# Side-chain swaps in a minibinder against archaeal SRP19

The target is the signal recognition particle 19 kDa protein (SRP19) from Archaea.

Target sequence: MVRTRADHIVLWPSYFDTRKSRSEGRRTPKNQSIESPSAEEVHKAVKRLGFKATIDPSKSHPNAWWEKEGLVRVEKTISKAELISRVAAELKSTEGNRKLQ

Starting minibinder: GSGSDDDADIDPKFQKKWDKVIDSIWDKVDQADSKGVSDEDQHYIYLMAVKGAKKILKKTGNAKAAKKYAEGFIDKALDNEEAREAVKKAYEAS

Modelled complex:
Amino acid sequence: MVRTRADHIVLWPSYFDTRKSRSEGRRTPKNQSIESPSAEEVHKAVKRLGFKATIDPSKSHPNAWWEKEGLVRVEKTISKAELISRVAAELKSTEGNRKLQ
Amino acid sequence: GSGSDDDADIDPKFQKKWDKVIDSIWDKVDQADSKGVSDEDQHYIYLMAVKGAKKILKKTGNAKAAKKYAEGFIDKALDNEEAREAVKKAYEAS
Repeated sequence: MVRTRADHIVLWPSYFDTRKSRSEGRRTPKNQSIESPSAEEVHKAVKRLGFKATIDPSKSHPNAWWEKEGLVRVEKTISKAELISRVAAELKSTEGNRKLQ
Repeated sequence: GSGSDDDADIDPKFQKKWDKVIDSIWDKVDQADSKGVSDEDQHYIYLMAVKGAKKILKKTGNAKAAKKYAEGFIDKALDNEEAREAVKKAYEAS
């Protein structure tokens, strides 16, 4: 048995992706989501918010679509629900800059 | 986004109830972090729980039954490695 105390929260890019339905894994309302966020963008948003985080890259031979996008592991200091909300807001606030680049 | 951001195959009259089913599924899946279930398995569990719950809602119109099904499905998978492997295989076969 793995120890029950978890030190990290996992964030998948699909949580924040307007292209995904809720059934497909989006956790935020579309007006609080952005188109096709990358794991790198999620990682940057988390770090701008002041959290410690690492990024896991996409798998070399993914079996499923989400494995192609990587994920972010965030050291847990607040609830997962609150973290998701704050990350969504951060991604949304910087959305315009990514499109201009 | 505008309003509910929905699965197109859910009848609009059930959309608010479906959103609540999805919320409860996430509440259950989030317990995986504290139980040491891998990140990959969490995703498989979520998608398969939603698939089963959606079938029940579409067939019966009963969101409470859909929620109960999904919660039981997730509880079993979070506590049982053999169940998690079966979930992954079922997803890959679909």

All structures and binding effects described here come from computation, and none has been measured in an experiment.

## The N-terminal loop and the charged contacts

D5E/D23N/Q42L/Y91H is a far poorer predicted binder than the starting design. Originally, binder D5 and D23 form salt bridges with target R26 and R22, Y91 rests against target W66, and Q42 only grazes target K80. The variant cannot be placed reliably, so there are no new contacts to compare and no single swap to blame.

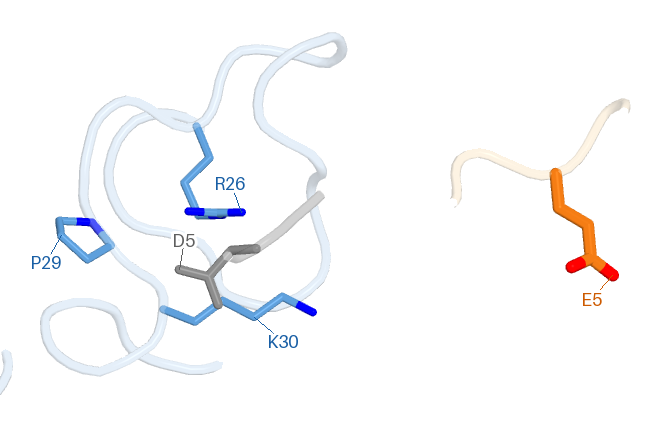
D5E near target R26, P29 and K30, overlaid on the earlier pose, with the old side chain gray, the new one orange and target residues blue. Each close-up shows one of several predicted models, with close polar atoms joined by dashes; the discussion ignores those that don't recur across predictions.

With D5A/D39S, predicted binding is poorer. Binder D39, on helix 2, lies against target V10, W12 and L71 and pairs with target R73. Neither S39 nor A5 keeps a steady contact, and the binder shifts, drawing H43 and Y44 off target W66. Losing acids at two separate sites plausibly loosens the fit.

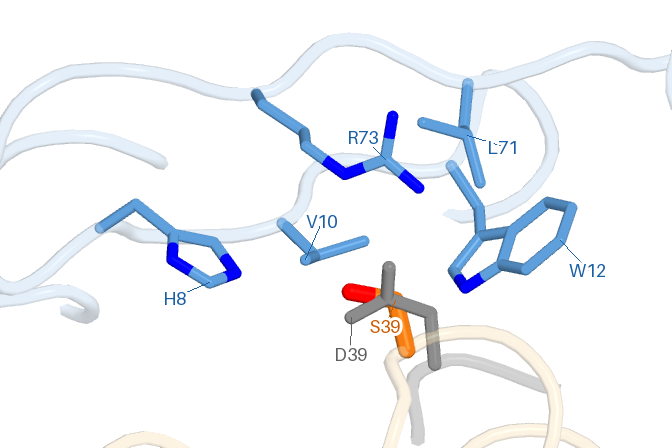
D39S with target V10, W12, L71 and R73.

D30Q/D39R/E40K/L47E gives a far poorer predicted binder, with no dependable placement. Binder D30 had paired with target R27 and K80, D39 with target R73, and E40 with target K59. Neutralizing or reversing those charges probably suits this basic surface badly, while E47 puts an acid where leucine met target E24 and W66.

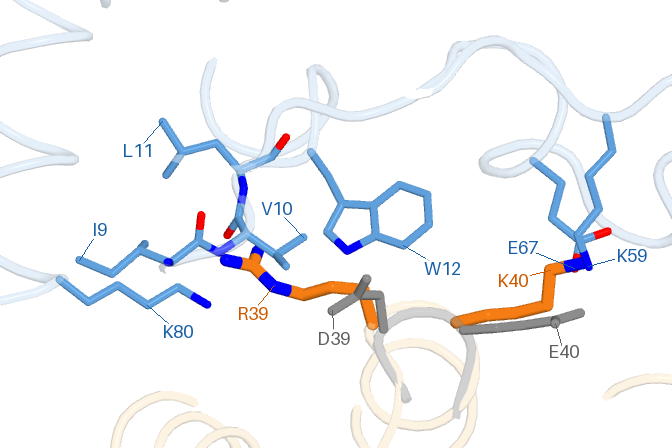
D39R and E40K overlaid on the earlier pose, near target W12, K59 and E67.

W18V/D19S/S34D/E40D also makes a far poorer predicted binder that finds no settled position. The swaps remove the acid of binder D19, which paired with target R22, and shorten the one reaching target K59. Binder W18 and S34 were only marginal contacts, although shrinking a tryptophan could disturb the binder's own fold.

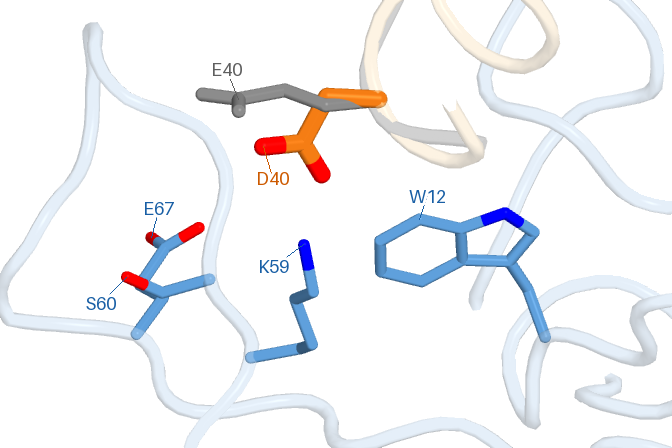
E40D beside target W12, K59 and E67.

D5N/E40D/Y44S/V50I leaves predicted binding about the same, so the starting design remains the running best. Binder N5 and S44 have no steady contacts, D40 loses the salt bridge to target K59, and I50 sits against target S23 as valine did. Binder D6 picks up target K30 and D33 meets target V10, which may compensate. E40D is tolerated here, making it unlikely to explain the previous result alone.

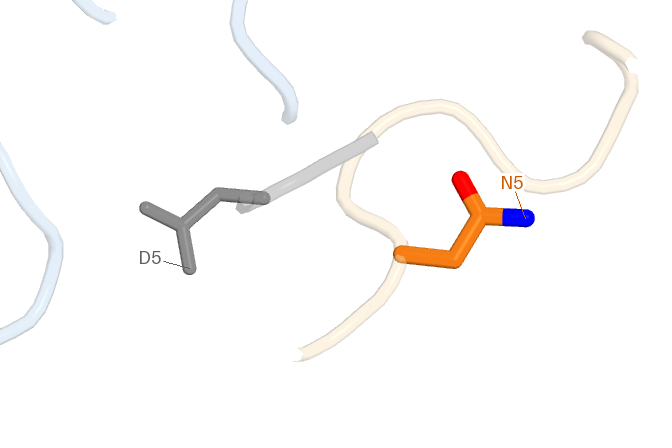
Position 5 in D5N, with the old binder overlaid on the new pose and no target residue near enough to draw.

## Helix 2 and the target's tryptophans

D5W/H43D/V50S/E92D is a poorer predicted binder. Binder H43 lay against target W12 and W66, whereas D43 hydrogen-bonds to target W12 and Y15. Binder W5 leans on target R22, S50 hardly reaches target S23, and D92 gives up a faint contact. The binder moves, taking Y44 and L47 off target W66 and separating D33 from target K80. The new hydrogen bonds apparently do not repay these losses.

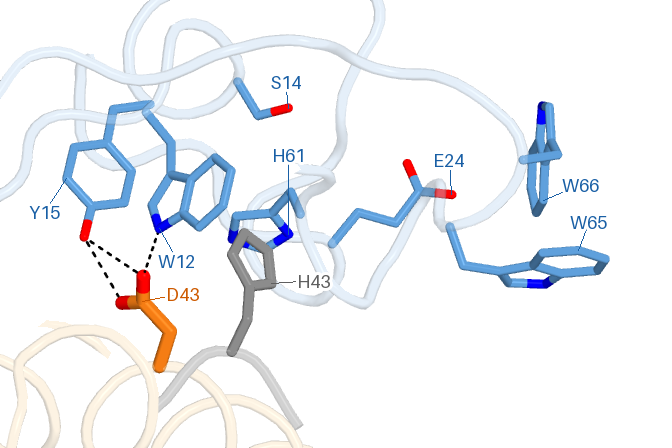
H43D among target W12, Y15, W65 and W66.

Y46F/L47F yields a better predicted binder and becomes the running best. Binder F46 stays against target G25, though without a hydroxyl it loses the hydrogen bond to the backbone of target R22. Binder F47 keeps leucine's contacts with target E24 and W66 and also reaches target W65. A broader ring suiting these tryptophans is an appealing explanation, but the two swaps are not tested separately. Binder D5 also gains a salt bridge to target K30, and W18 a hydrogen bond to target S23.

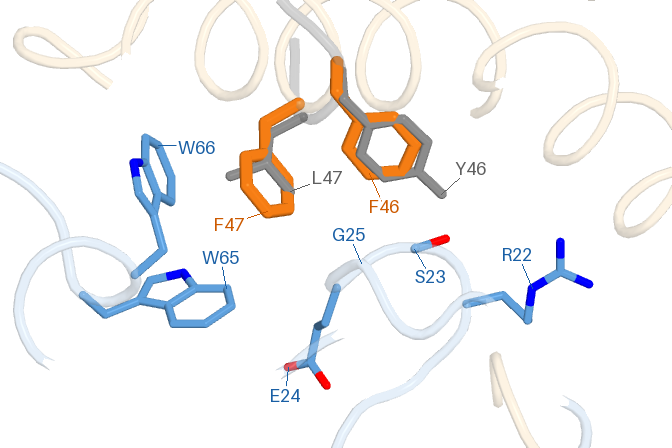
Y46F and L47F with target R22, G25, W65 and W66.

## The target's S21 to K30 stretch and its neighbors

S4N/D5L makes no real difference to predicted binding and is not kept. Binder position 4 has no steady contact before or after, and L5 merely brushes target R19, K20 and S21. The salt bridge to target K30 passes from binder D5 to D6, which suggests that the neighboring acid can cover for it.

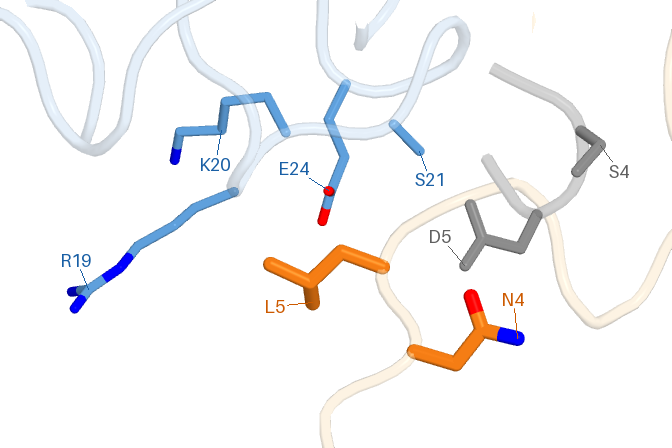
D5L and S4N near target R19, K20 and S21, with the old binder overlaid on the new pose.

D6Q/D7N turns the running best into a poorer predicted binder. Binder D6 had paired with target R26 and hydrogen-bonded to the backbone of target R22, while D7 hydrogen-bonded to target S23. Now Q6 has no steady partner, N7 only skims target S21, and binder D5 loses target K30. Neutral amides seem to be weak substitutes for this pair of acids.

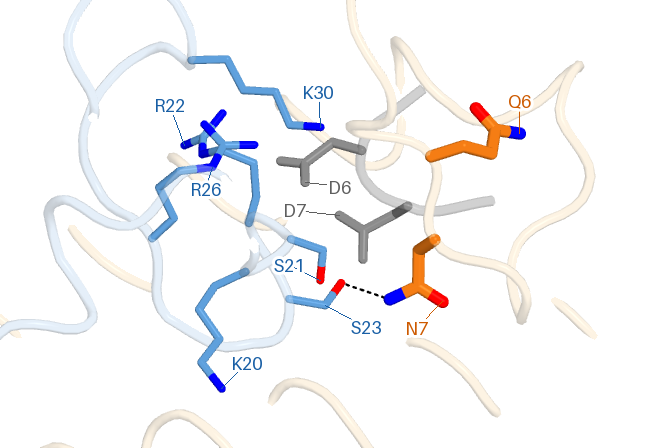
D6Q and D7N with target S21, R22, S23, R26 and K30.

For D5E/D7Q/W18F/D30S, predicted binding is far poorer and no trustworthy complex emerges. Binder D7 and W18 both hydrogen-bonded to target S23, and phenylalanine lacks the ring NH to do so. Binder S30 cannot replace the salt bridges to target R27 and K80, and E5 lengthens the acid that met target K30. These changes may add up, but their shares are unknown.

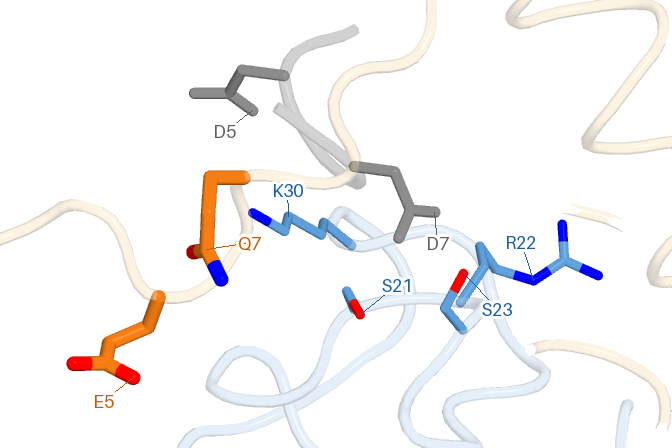
D5E and D7Q overlaid on the earlier pose, near target S21, S23 and K30.

D23N/W26R is a far poorer predicted binder too. Binder N23 retains a hydrogen bond to target R22 in place of a salt bridge. Binder W26 had spread across target Y15, G25 and R27. Its replacement hydrogen-bonds to the backbone of target G25, but loses Y15 and brings a positive charge beside R27. Repulsion and lost aromatic surface probably contribute, and binder E40 also parts from target K59.

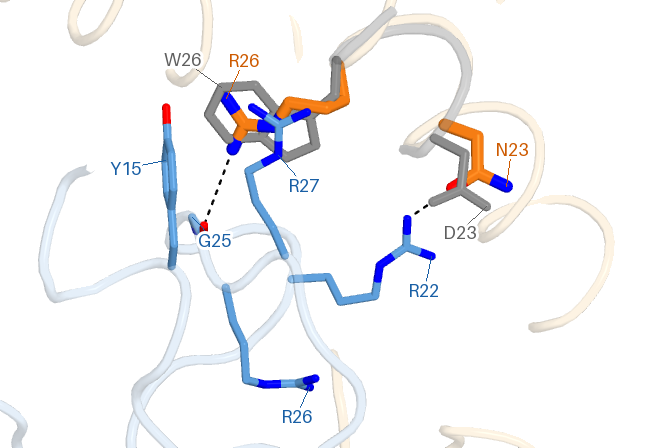
W26R and D23N with target Y15, R22, G25 and R27.

D6T/Y44F/V50P/K54E produces a far poorer predicted binder, and none of the new residues holds a steady contact. Binder D6 had engaged target R26, Y44 target W66, and V50 and K54 target S23. As the binder shifts, D7 and W18 lose target S23 as well. Proline may distort helix 2, though the other swaps could matter as much.

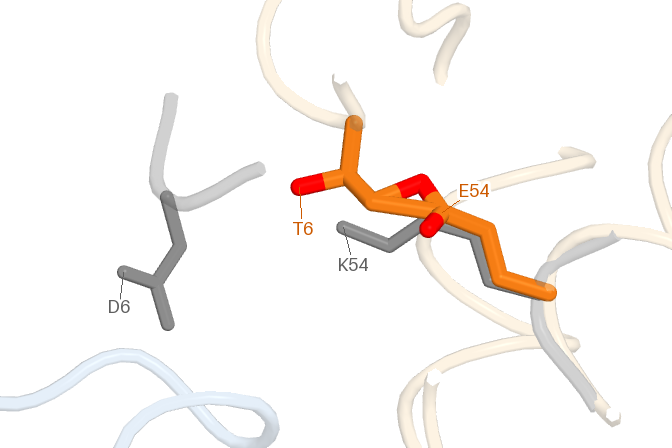
D6T and K54E, with the old binder overlaid on the new pose and no target residue within drawing range.

D7E/W18Y/D19P/E40N likewise gives a far poorer predicted binder, whose position on the target is uncertain. It alters the side chains of binder D7 and W18 that bond to target S23, and removes the acids paired with target R22 and K59. Proline inside helix 1 is a further possible liability, since it cannot donate a backbone hydrogen bond.

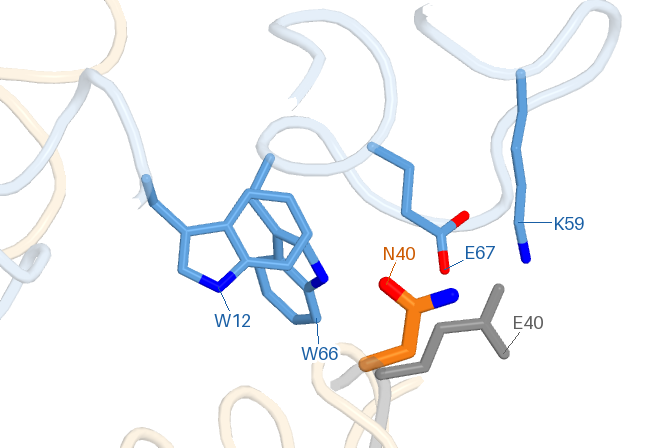
E40N overlaid on the earlier pose, near target K59, W66 and E67.

## Binder positions 43 and 44, facing target W66

S2N/D5L/D11P/H43M is a better predicted binder, and all four swaps carry forward in the new running best. Binder M43 lies against target W12 and W66 as histidine did, but without the hydrogen bond to W12. A flexible, nonpolar side chain may fit those rings more comfortably. Binder N2, L5 and P11 have no steady contacts, and D6 again takes over target K30. Methionine is a reasonable suspect, although P11 could help indirectly by stiffening the loop.

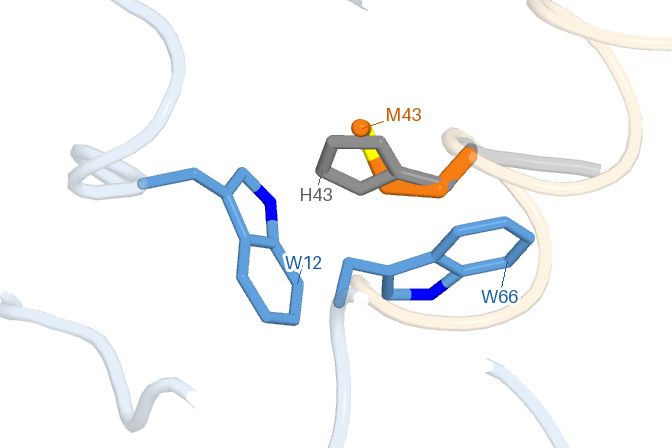
H43M with target W12 and W66.

S4N/Q15L/S24A/Y44R makes a better predicted binder again and takes over as the running best. Binder R44 keeps tyrosine's contact with target W66 but loses target A64. Arginine can lie favorably against an aromatic ring, while L15 and A24, both without steady target contacts, might stabilize helix 1. Binder N4 touches the target only lightly. Elsewhere, binder D33 gains a hydrogen bond to the backbone of target V10, and D39 moves from target V10 to W12. The contacts do not single out a cause.

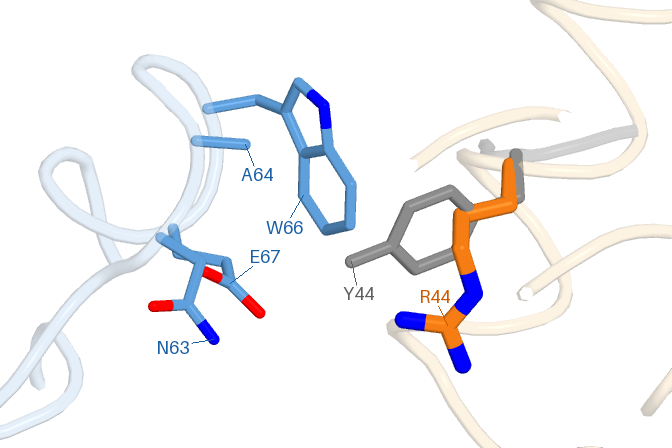
Y44R with target N63, A64, W66 and E67.

N4S/M43H, which restores two original residues, is a poorer predicted binder and is dropped. Binder H43 leaves target W12 and W66 for W65 and the backbone of P62, and S4 has no steady contact. In the shifted complex, binder D7 loses its hydrogen bond to target S21 and D33 loses target V10. This supports a role for methionine without isolating it, since position 4 changes too.

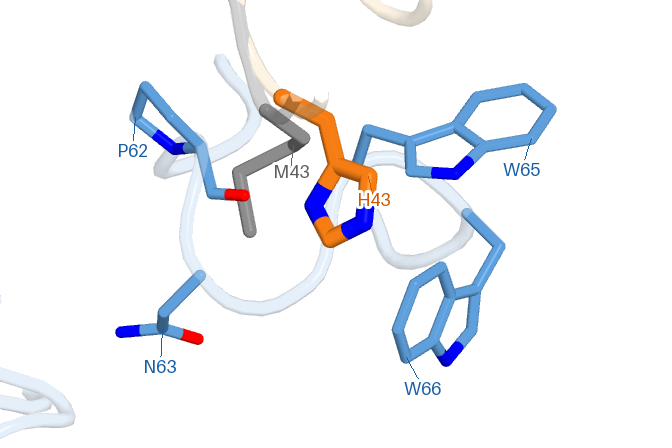
M43H near target P62, W65 and W66, with the old binder overlaid on the new pose.

## What the target favors

The overall best design carries S2N/S4N/D5L/D11P/Q15L/S24A/H43M/Y44R/Y46F/L47F. It is a far better predicted binder than the start, and its interface is modelled with confidence.

Final sequence: GNGNLDDADIPPKFLKKWDKVIDAIWDKVDQADSKGVSDEDQMRIFFMAVKGAKKILKKTGNAKAAKKYAEGFIDKALDNEEAREAVKKAYEAS

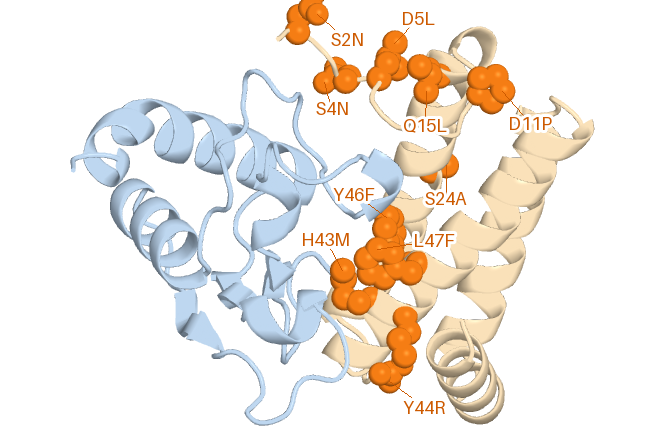
The final complex, with the target pale blue, the binder pale orange and side chains that differ from the start shown as orange spheres.

The predictions favor nonpolar surface against the target's tryptophans, with binder M43 on W12 and W66 and binder F47 on W65 and W66. Binder R44 and Y91 also meet target W66, though position 44 appears tolerant. Nearby, binder F46 and W26 cover target G25, with W26 extending to target Y15 and R27.

Around these, the predictions favor acids facing the target's basic residues. Binder D6 pairs with target R26 and K30, D19 and D23 with target R22, D30 with target R27 and K80, D33 with target K80, and D39 with target R73. The salt bridge from binder E40 to target K59 looks less essential, and position 5 can do without its acid when D6 is present. Target S23 takes hydrogen bonds from binder D7, W18 and K54, with V50 alongside.

The changes to avoid, judging from variants that combine several swaps, are stripping or reversing the paired acids, placing a positive charge at binder position 26, putting acids at 43 or 47, and introducing proline into the contacting helices.